# Shaping a nanobody against an archaeal DUF559 domain-containing protein

Target sequence: MSWPNHLTKLSNESYKHFVAKAILFWILRDMKHDVSSEWKVPNGYVDLCDKTTRTLYEIEFHVSKSYRNRKIEQYRMPGYEIIIVDCTRLPSNVEEIRKYLEQFVVPD

Starting nanobody, numbered sequentially along the chain: QVQLQESGGGLVQAGGSLRLSCAASGSVDSIFAMGWYRQAPGKQRELLASINRRGYTNYADSVKDRFTISRDNAKNTVYLQINSLKPEDTAVYYCNSLLRENNVVSPDYWGQGTQVTVSS

Structure prediction before any mutation:
Amino acid sequence: MSWPNHLTKLSNESYKHFVAKAILFWILRDMKHDVSSEWKVPNGYVDLCDKTTRTLYEIEFHVSKSYRNRKIEQYRMPGYEIIIVDCTRLPSNVEEIRKYLEQFVVPD
Amino acid sequence: QVQLQESGGGLVQAGGSLRLSCAASGSVDSIFAMGWYRQAPGKQRELLASINRRGYTNYADSVKDRFTISRDNAKNTVYLQINSLKPEDTAVYYCNSLLRENNVVSPDYWGQGTQVTVSS
């Protein structure tokens, strides 16, 4: 279930993943973008959907190239671009995390 | 495959300015964003500024009033104008690129760095 401009933590989601998702969510919200978490796609849910820029963001900490390729095919949506945000080397300081994640943002 | 080459560093007196350049070559169409980092001896590498393919910029709070990132798409080059330099800005400055491959954006390529030394 996704509500407009609402952030959801899943019960099986690590706090590290949720922190990255939350920071990216609020970066996009501070830009006044319409953002939903846990957005429904044909074969699953994506971490964040930015409806303003038609961008899907999937945050990943442990991915092989084959896993990422499966995710891209799974999340293929007309009119949307998907960005797999590579967090394998995410900083541990919140201010550094924000700066790191801002690099992946698609502005309107 | 992308290669990055930094230039423009050097020795400068406090209060001075430098313009750093980072030229990209190779598979440059895959570049999603480019950024500048620095690392002083004994310290961790810190992000200073970045610019994405649509011209969106961001800055570390510590430098936003003194540093300006820009790019020349025709030359596949990003610049960092660094003004009002202080001895604390002494570091090796690195260019980095975020590459987009099959809609995955990751930090894959670093330059070799250019030394900036600010004398008091």
């Amino acid at each position: 279930m996704s509500w407009p401009n609402h952030l959801t933590k899943l019960s099986n989601e690590s706090y590290k993943h949720f922190v990255a998702k939350a920071i990216l969510f609020w970066i996009l919200r501070d830009m006044k973008h319409d953002v939903s978490s846990e957005w429904k796609v044909p074969n699953g849910y994506v971490d964040l959907c930015d409806k303003t820029t038609r961008t899907l963001y999937e945050i990943e900490f442990h991915v092989s190239k084959s896993y990422r390729n499966r995710k891209i095919e799974q999340y293929r949506m007309p009119g949307y671009e998907i960005i797999i945000v590579d967090c394998t080397r995410l900083p541990s300081n919140v201010e550094e995390i924000r700066k790191y994640l801002e690099q992946f943002v698609v502005p309107d | 495959q992308v290669q990055l080459q930094e230039s423009g560093g050097g020795l400068v007196q406090a209060g001075g300015s430098l313009r750093l350049s980072c030229a990209a070559s190779g598979s440059v169409d895959s570049i999603f964003a480019m950024g500048w980092y620095r690392q002083a001896p004994g310290k961790q590498r810190e992000l200073l500024a970045s610019i994405n393919r649509r011209g969106y910029t961001n800055y570390a709070d510590s430098v936003k009033d003194r540093f300006t990132i820009s790019r020349d798409n025709a030359k596949n080059t990003v610049y960092l104008q660094i003004n009002s330099l202080k001895p604390e800005d002494t570091a090796v400055y690195y260019c980095n690129s975020l590459l987009r491959e099959n809609n995955v954006v990751s930090p894959d390529y670093w330059g070799q760095g250019t030394q900036v030394t600010v004398s008091s």

Every structure and outcome here is computed rather than measured, with each effect resting on how a prediction model rates the interface.

## The surface around target Q103 and F104

What does S50E do, given that S50 in the binder's CDR2 rests against target Q103? The modelled interaction gets weaker, and the starting design stays. No reliable pose emerges, but the site may lack room for a longer, charged side chain.

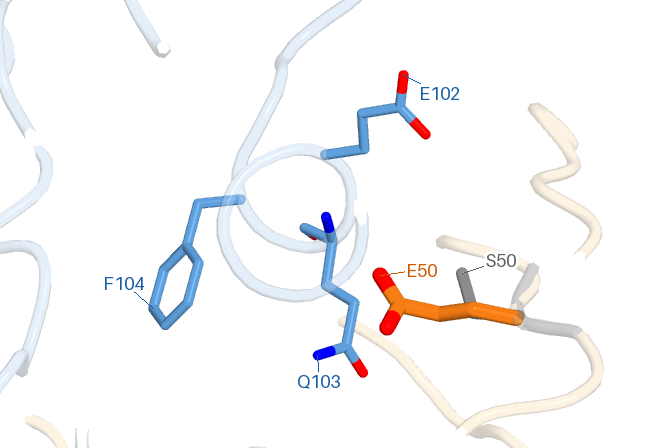
S50E is overlaid on the earlier pose near target E102, Q103 and F104, with the old side chain gray, the new one orange and target residues blue. The close-ups each come from a single predicted structure, whose polar contacts are dashed; a bond that most other predictions lack is treated as absent in the text.

Binder L98, in CDR3, lies against target Q103 and F104, so how does L98R fare? It weakens the modelled interaction and is dropped. The binder's placement becomes uncertain, perhaps because a charge is costly to bury beside a phenyl ring.

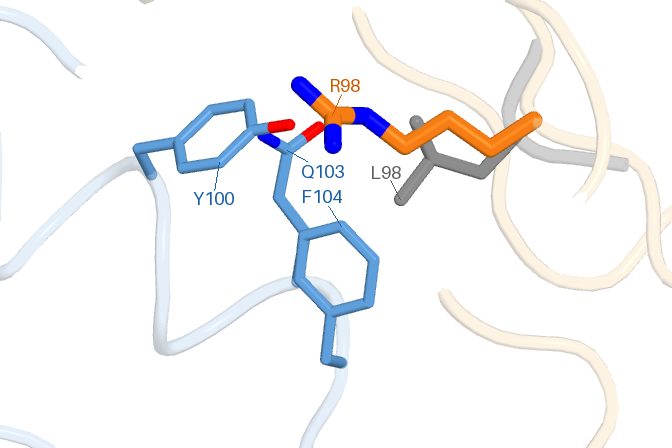
L98R is overlaid on the earlier pose beside target Y100, Q103 and F104.

What if S50A removes the hydroxyl from the binder serine that touches target Q103? The modelled interaction is weaker than at the start. There is no dependable pose to inspect, but the alanine and glutamate results together suggest that serine's small size and polarity both matter.

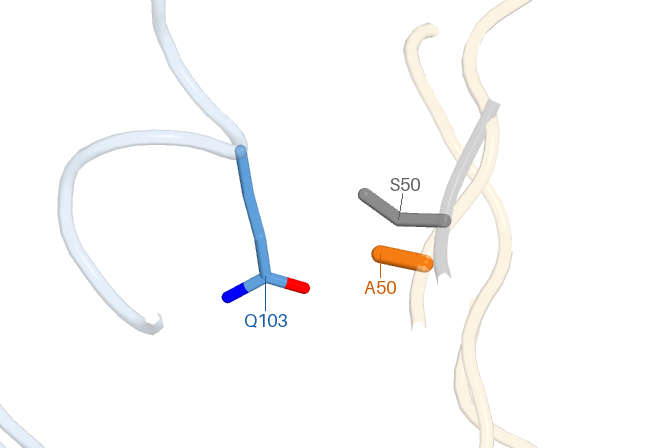
S50A is shown beside target Q103.

How does F32I affect CDR1, where binder F32 meets target F104 and V106? This replacement gives a weaker modelled interaction and is set aside. The complex has no settled arrangement, though a branched chain plausibly covers this nonpolar patch less well than a broad ring.

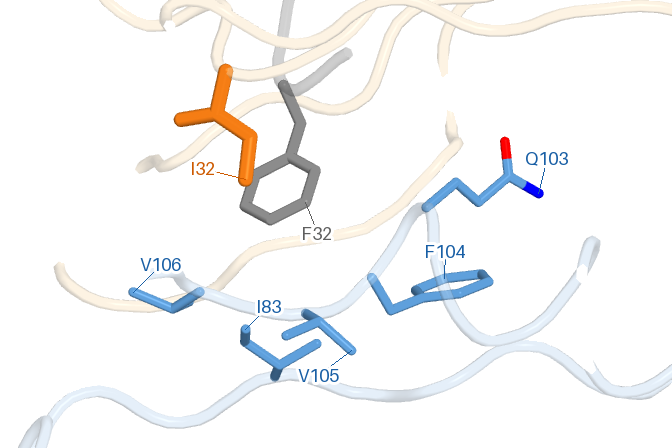
F32I is shown with target I83, Q103, F104 and V106.

## CDR3 and the target strand

Binder V104 sits against target R68 and I84; what follows from V104E? The modelled interaction weakens, so valine stays. A salt bridge to the arginine is conceivable, but no trustworthy pose supports one. Losing nonpolar contact with target I84 may outweigh any attraction.

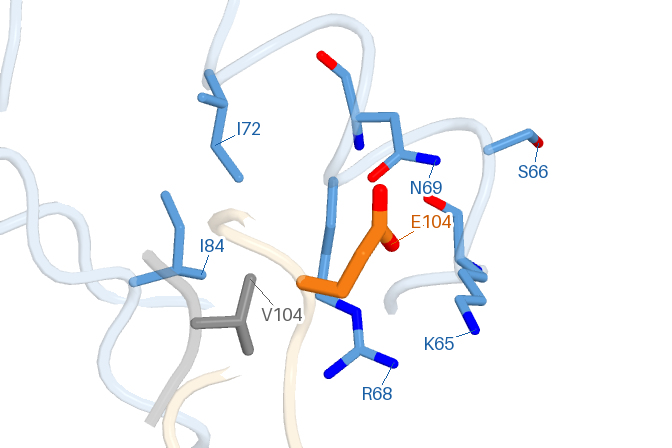
V104E is overlaid on the earlier pose near target R68, I72 and I84.

Does L98I, which swaps in an isomer at the binder's contact with target Q103 and F104, make a difference? It does: the modelled interaction is weaker, and leucine remains. The pose is unresolved, but since both residues are hydrophobic, leucine's particular shape probably counts.

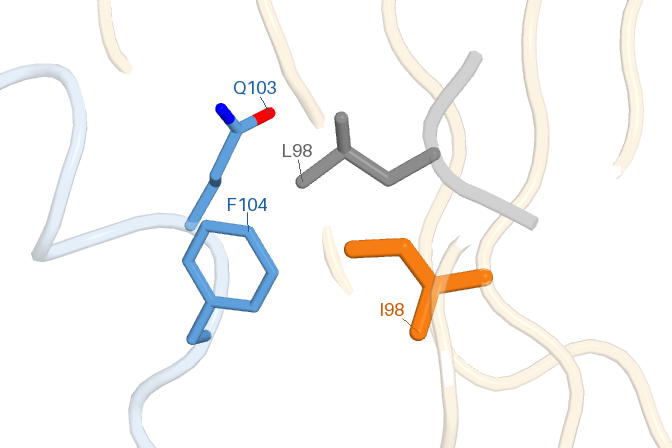
L98I is shown beside target Q103 and F104.

What comes of L99N/P107S, when binder L99 has no consistent target contact and binder P107 only grazes target Y100? The modelled interaction gets stronger, making this the best design so far. Binder S107 hydrogen-bonds to target D86, while N99 still has no steady partner.

Elsewhere, binder Y37 hydrogen-bonds to target Q103, binder D108 forms a salt bridge with target R68, and binder W110 meets target R89. Binder N58 loses touch with target E102. Removing a rigid proline may let CDR3 settle differently, but neither replacement is tested alone, so the credit belongs to the pair.

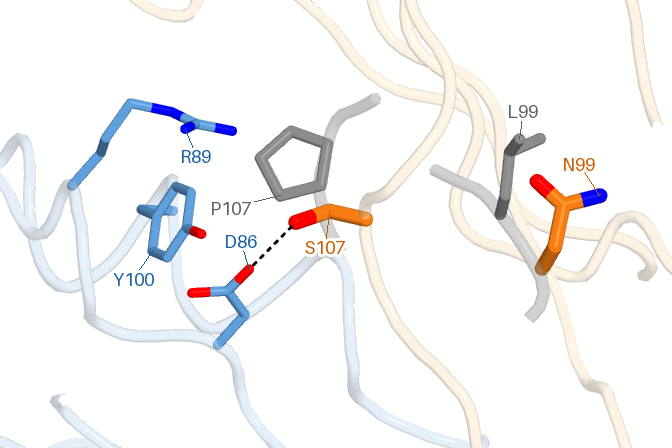
L99N/P107S is shown with target D86, R89 and Y100.

## CDR2 and the target's tail

Binder R54 hydrogen-bonds to the backbone of target P107, so what happens with R54Y? The modelled interaction becomes much stronger, and tyrosine joins the best design so far. Its ring lies against target V106 and P107, a nonpolar surface that probably suits it better than a flexible, charged chain.

Binder N52 regains a hydrogen bond, present at the start, to the backbone of target V105, and binder Y56 meets target E102. The recently gained contacts of binder Y37 and W110 disappear.

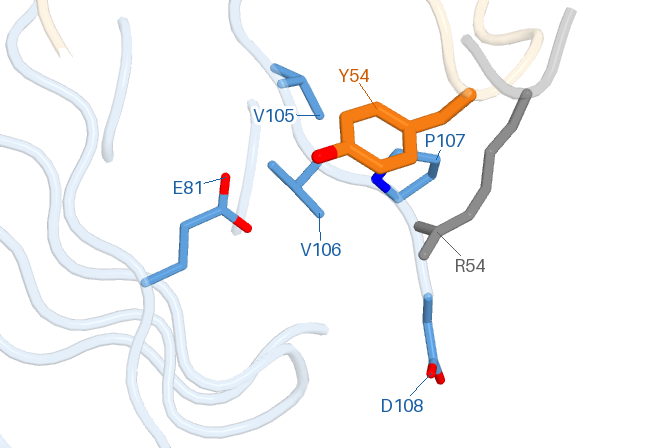
R54Y is shown with target V105, V106, P107 and D108.

## The strand and its neighbouring helix

What is the effect of S106L, at the binder serine that lies against target D86? The modelled interaction is much weaker than in the best design so far, which keeps its serine. Leucine contacts target R68 instead, and binder D61 gains a salt bridge with target K99. A bulky hydrocarbon is probably a poor neighbour for the target's aspartate.

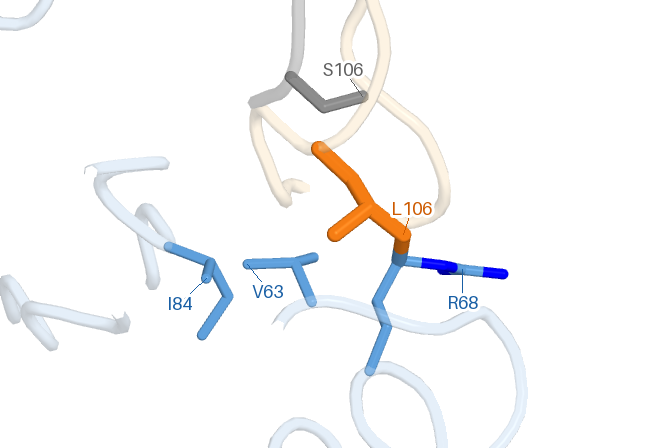
S106L is shown near target V63, R68 and I84, with the old binder overlaid on the new pose.

How does histidine compare with leucine against target Q103 and F104 in L98H? The modelled interaction weakens sharply, and the replacement is discarded. Binder H98 hydrogen-bonds to Q103 and still touches F104, so the contacts alone do not explain the loss. Taken with arginine and isoleucine, it suggests a preference for both leucine's shape and its nonpolar character.

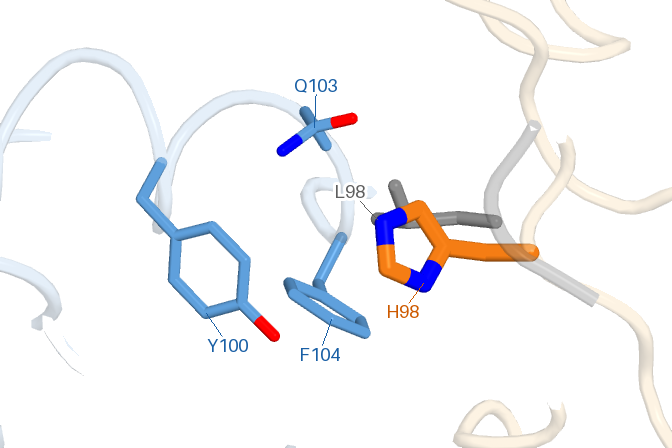
L98H is shown with target Y100, Q103 and F104.

Binder A33, in CDR1, only brushes target Q103; what does the longer reach of A33K bring? It brings a much weaker modelled interaction, so alanine stays. Lysine hydrogen-bonds to target Q103 and lies against both Q103 and F104.

Binder S50 and N58 gain hydrogen bonds to target Q103 and the K99 backbone, respectively, but binder L47 and S50 lose their packing against Q103. The lysine may crowd its neighbours and bury a charge, costing more than the new bonds return.

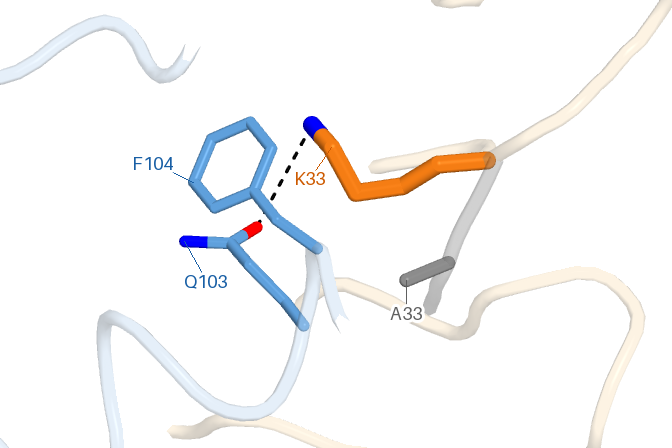
A33K is shown beside target Q103 and F104.

What about V105K, where binder V105 touches target I83 and F104 and pairs backbone to backbone with target I84 and D86? The modelled interaction gets much weaker, and valine is retained. No convincing pose is found. Valine favors strand geometry and suits nonpolar neighbours, so lysine may disturb both pairing and packing.

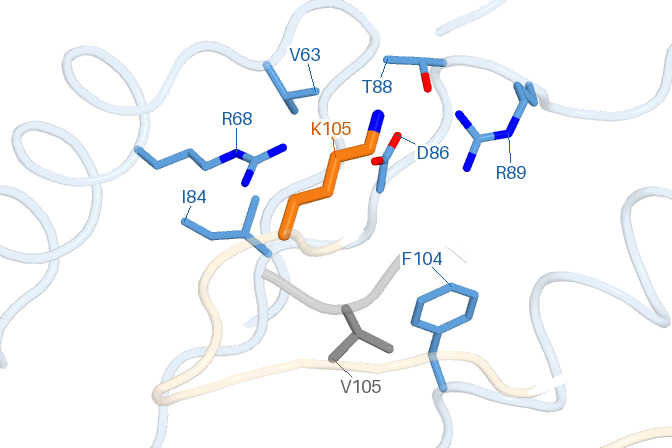
V105K is overlaid on the earlier pose near target I84, D86 and F104.

## The patch around target V106

In the best design so far, binder F32 contacts target I83 and F104, so what does F32W change? The modelled interaction grows much stronger, and this replacement is carried forward. Tryptophan keeps both contacts, reaches target V106 and hydrogen-bonds to the backbone of target Q103.

The backbone of binder L47 also gains hydrogen bonds to target E96 and K99, and binder Y56 gains one to target E102. The larger ring likely fills the patch more completely while supplying an NH donor that phenylalanine lacks.

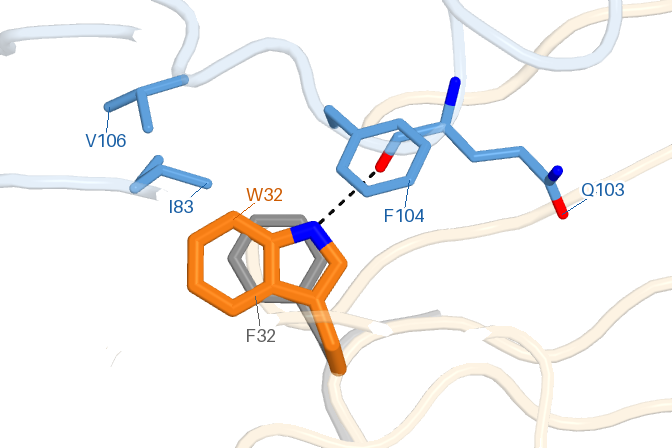
F32W is shown with target I83, Q103, F104 and V106.

What happens when Y54S puts a small polar residue where the binder's tyrosine spans target V106 and P107? A much weaker modelled interaction results, so tyrosine stays. Serine touches only P107, and the binder L47 backbone loses its bonds to target E96 and K99.

Among other shifts, binder W32 bonds to the backbone of target F104, and binder D108 comes close to the like-charged target D86. As with arginine here, the likely shortfall is the lack of a ring to cover the target's tail.

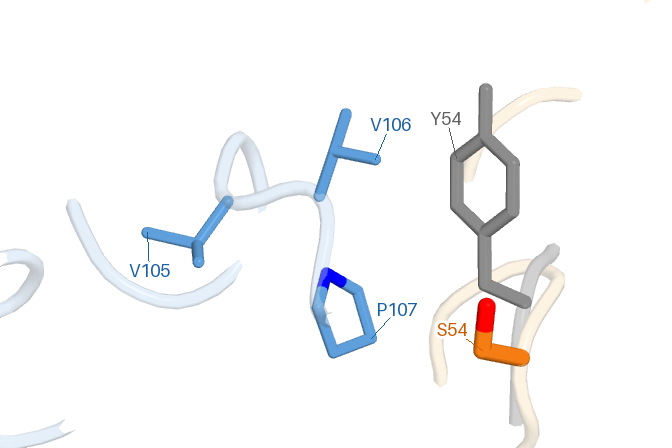
Y54S is shown with target V105, V106 and P107.

Binder W32 covers target I83, F104 and V106 and bonds to the Q103 backbone; how does W32R compare? The modelled interaction is far weaker, and tryptophan is kept. The variant cannot be placed reliably. Arginine can also donate hydrogen bonds, so this result, like that of isoleucine, points to a need for a broad aromatic surface.

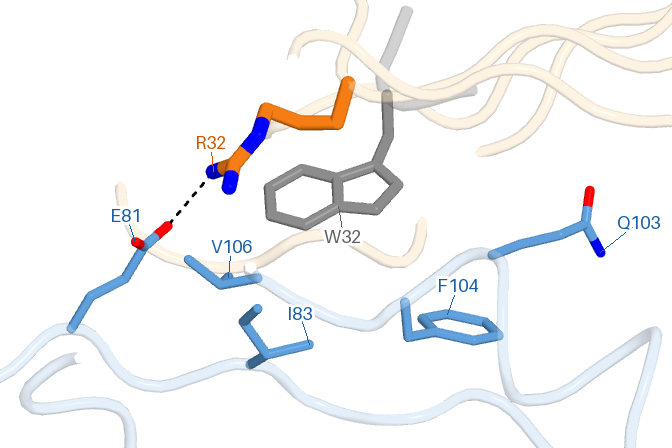
W32R is shown with target E81, I83, F104 and V106.

## The contact with target D86

Binder S106 now both touches and hydrogen-bonds to target D86, so what does S106H do? It makes the modelled interaction weaker and is not adopted. Histidine contacts target R68 and D86 without that hydrogen bond. Binder L47 loses its backbone bonds to target E96 and K99, and binder Y56 parts from target M31. Together with leucine, this suggests that the site suits a small hydroxyl-bearing side chain.

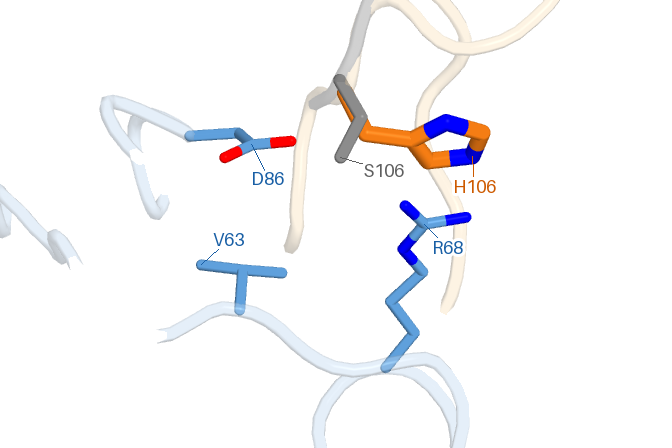
S106H is shown with target V63, R68 and D86.

## The whole interface

The best design overall carries F32W/R54Y/L99N/P107S. Its modelled interaction is much stronger than that of the starting nanobody, and its interface is predicted with confidence.

Final sequence: QVQLQESGGGLVQAGGSLRLSCAASGSVDSIWAMGWYRQAPGKQRELLASINRYGYTNYADSVKDRFTISRDNAKNTVYLQINSLKPEDTAVYYCNSLNRENNVVSSDYWGQGTQVTVSS

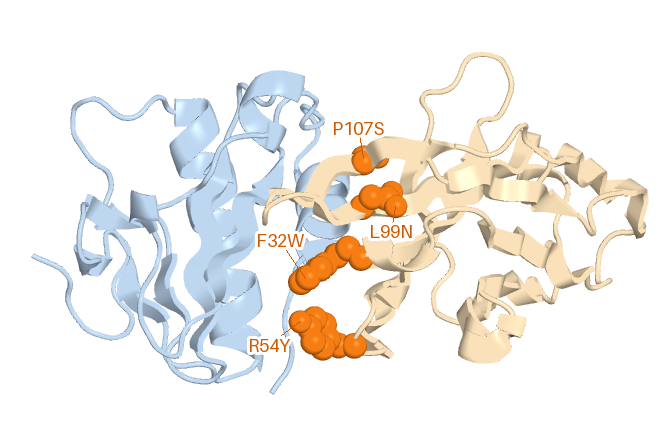
The final complex has the target in pale blue and the binder in pale orange, with the side chains changed by F32W/R54Y/L99N/P107S as orange spheres.

The predictions favor aromatic rings on the target's nonpolar patches: tryptophan at binder position 32 against target I83, F104 and V106, and tyrosine at binder position 54 against target V106 and P107.

In CDR3, they favor leucine at 98 beside target Q103 and F104, and valines at 104 and 105, in the stretch that pairs with the target strand. Binder N99 and S107 are favored as a pair. Small binder residues do best at the other tested sites: A33 and S50 near target Q103, and S106 bonded to target D86.

The predictions argue against putting charges into nonpolar contacts, enlarging those small residues or removing the rings at 32 and 54. An extra hydrogen bond to target Q103 is not enough to justify a replacement, since L98H and A33K each make one and still give a much weaker modelled interaction.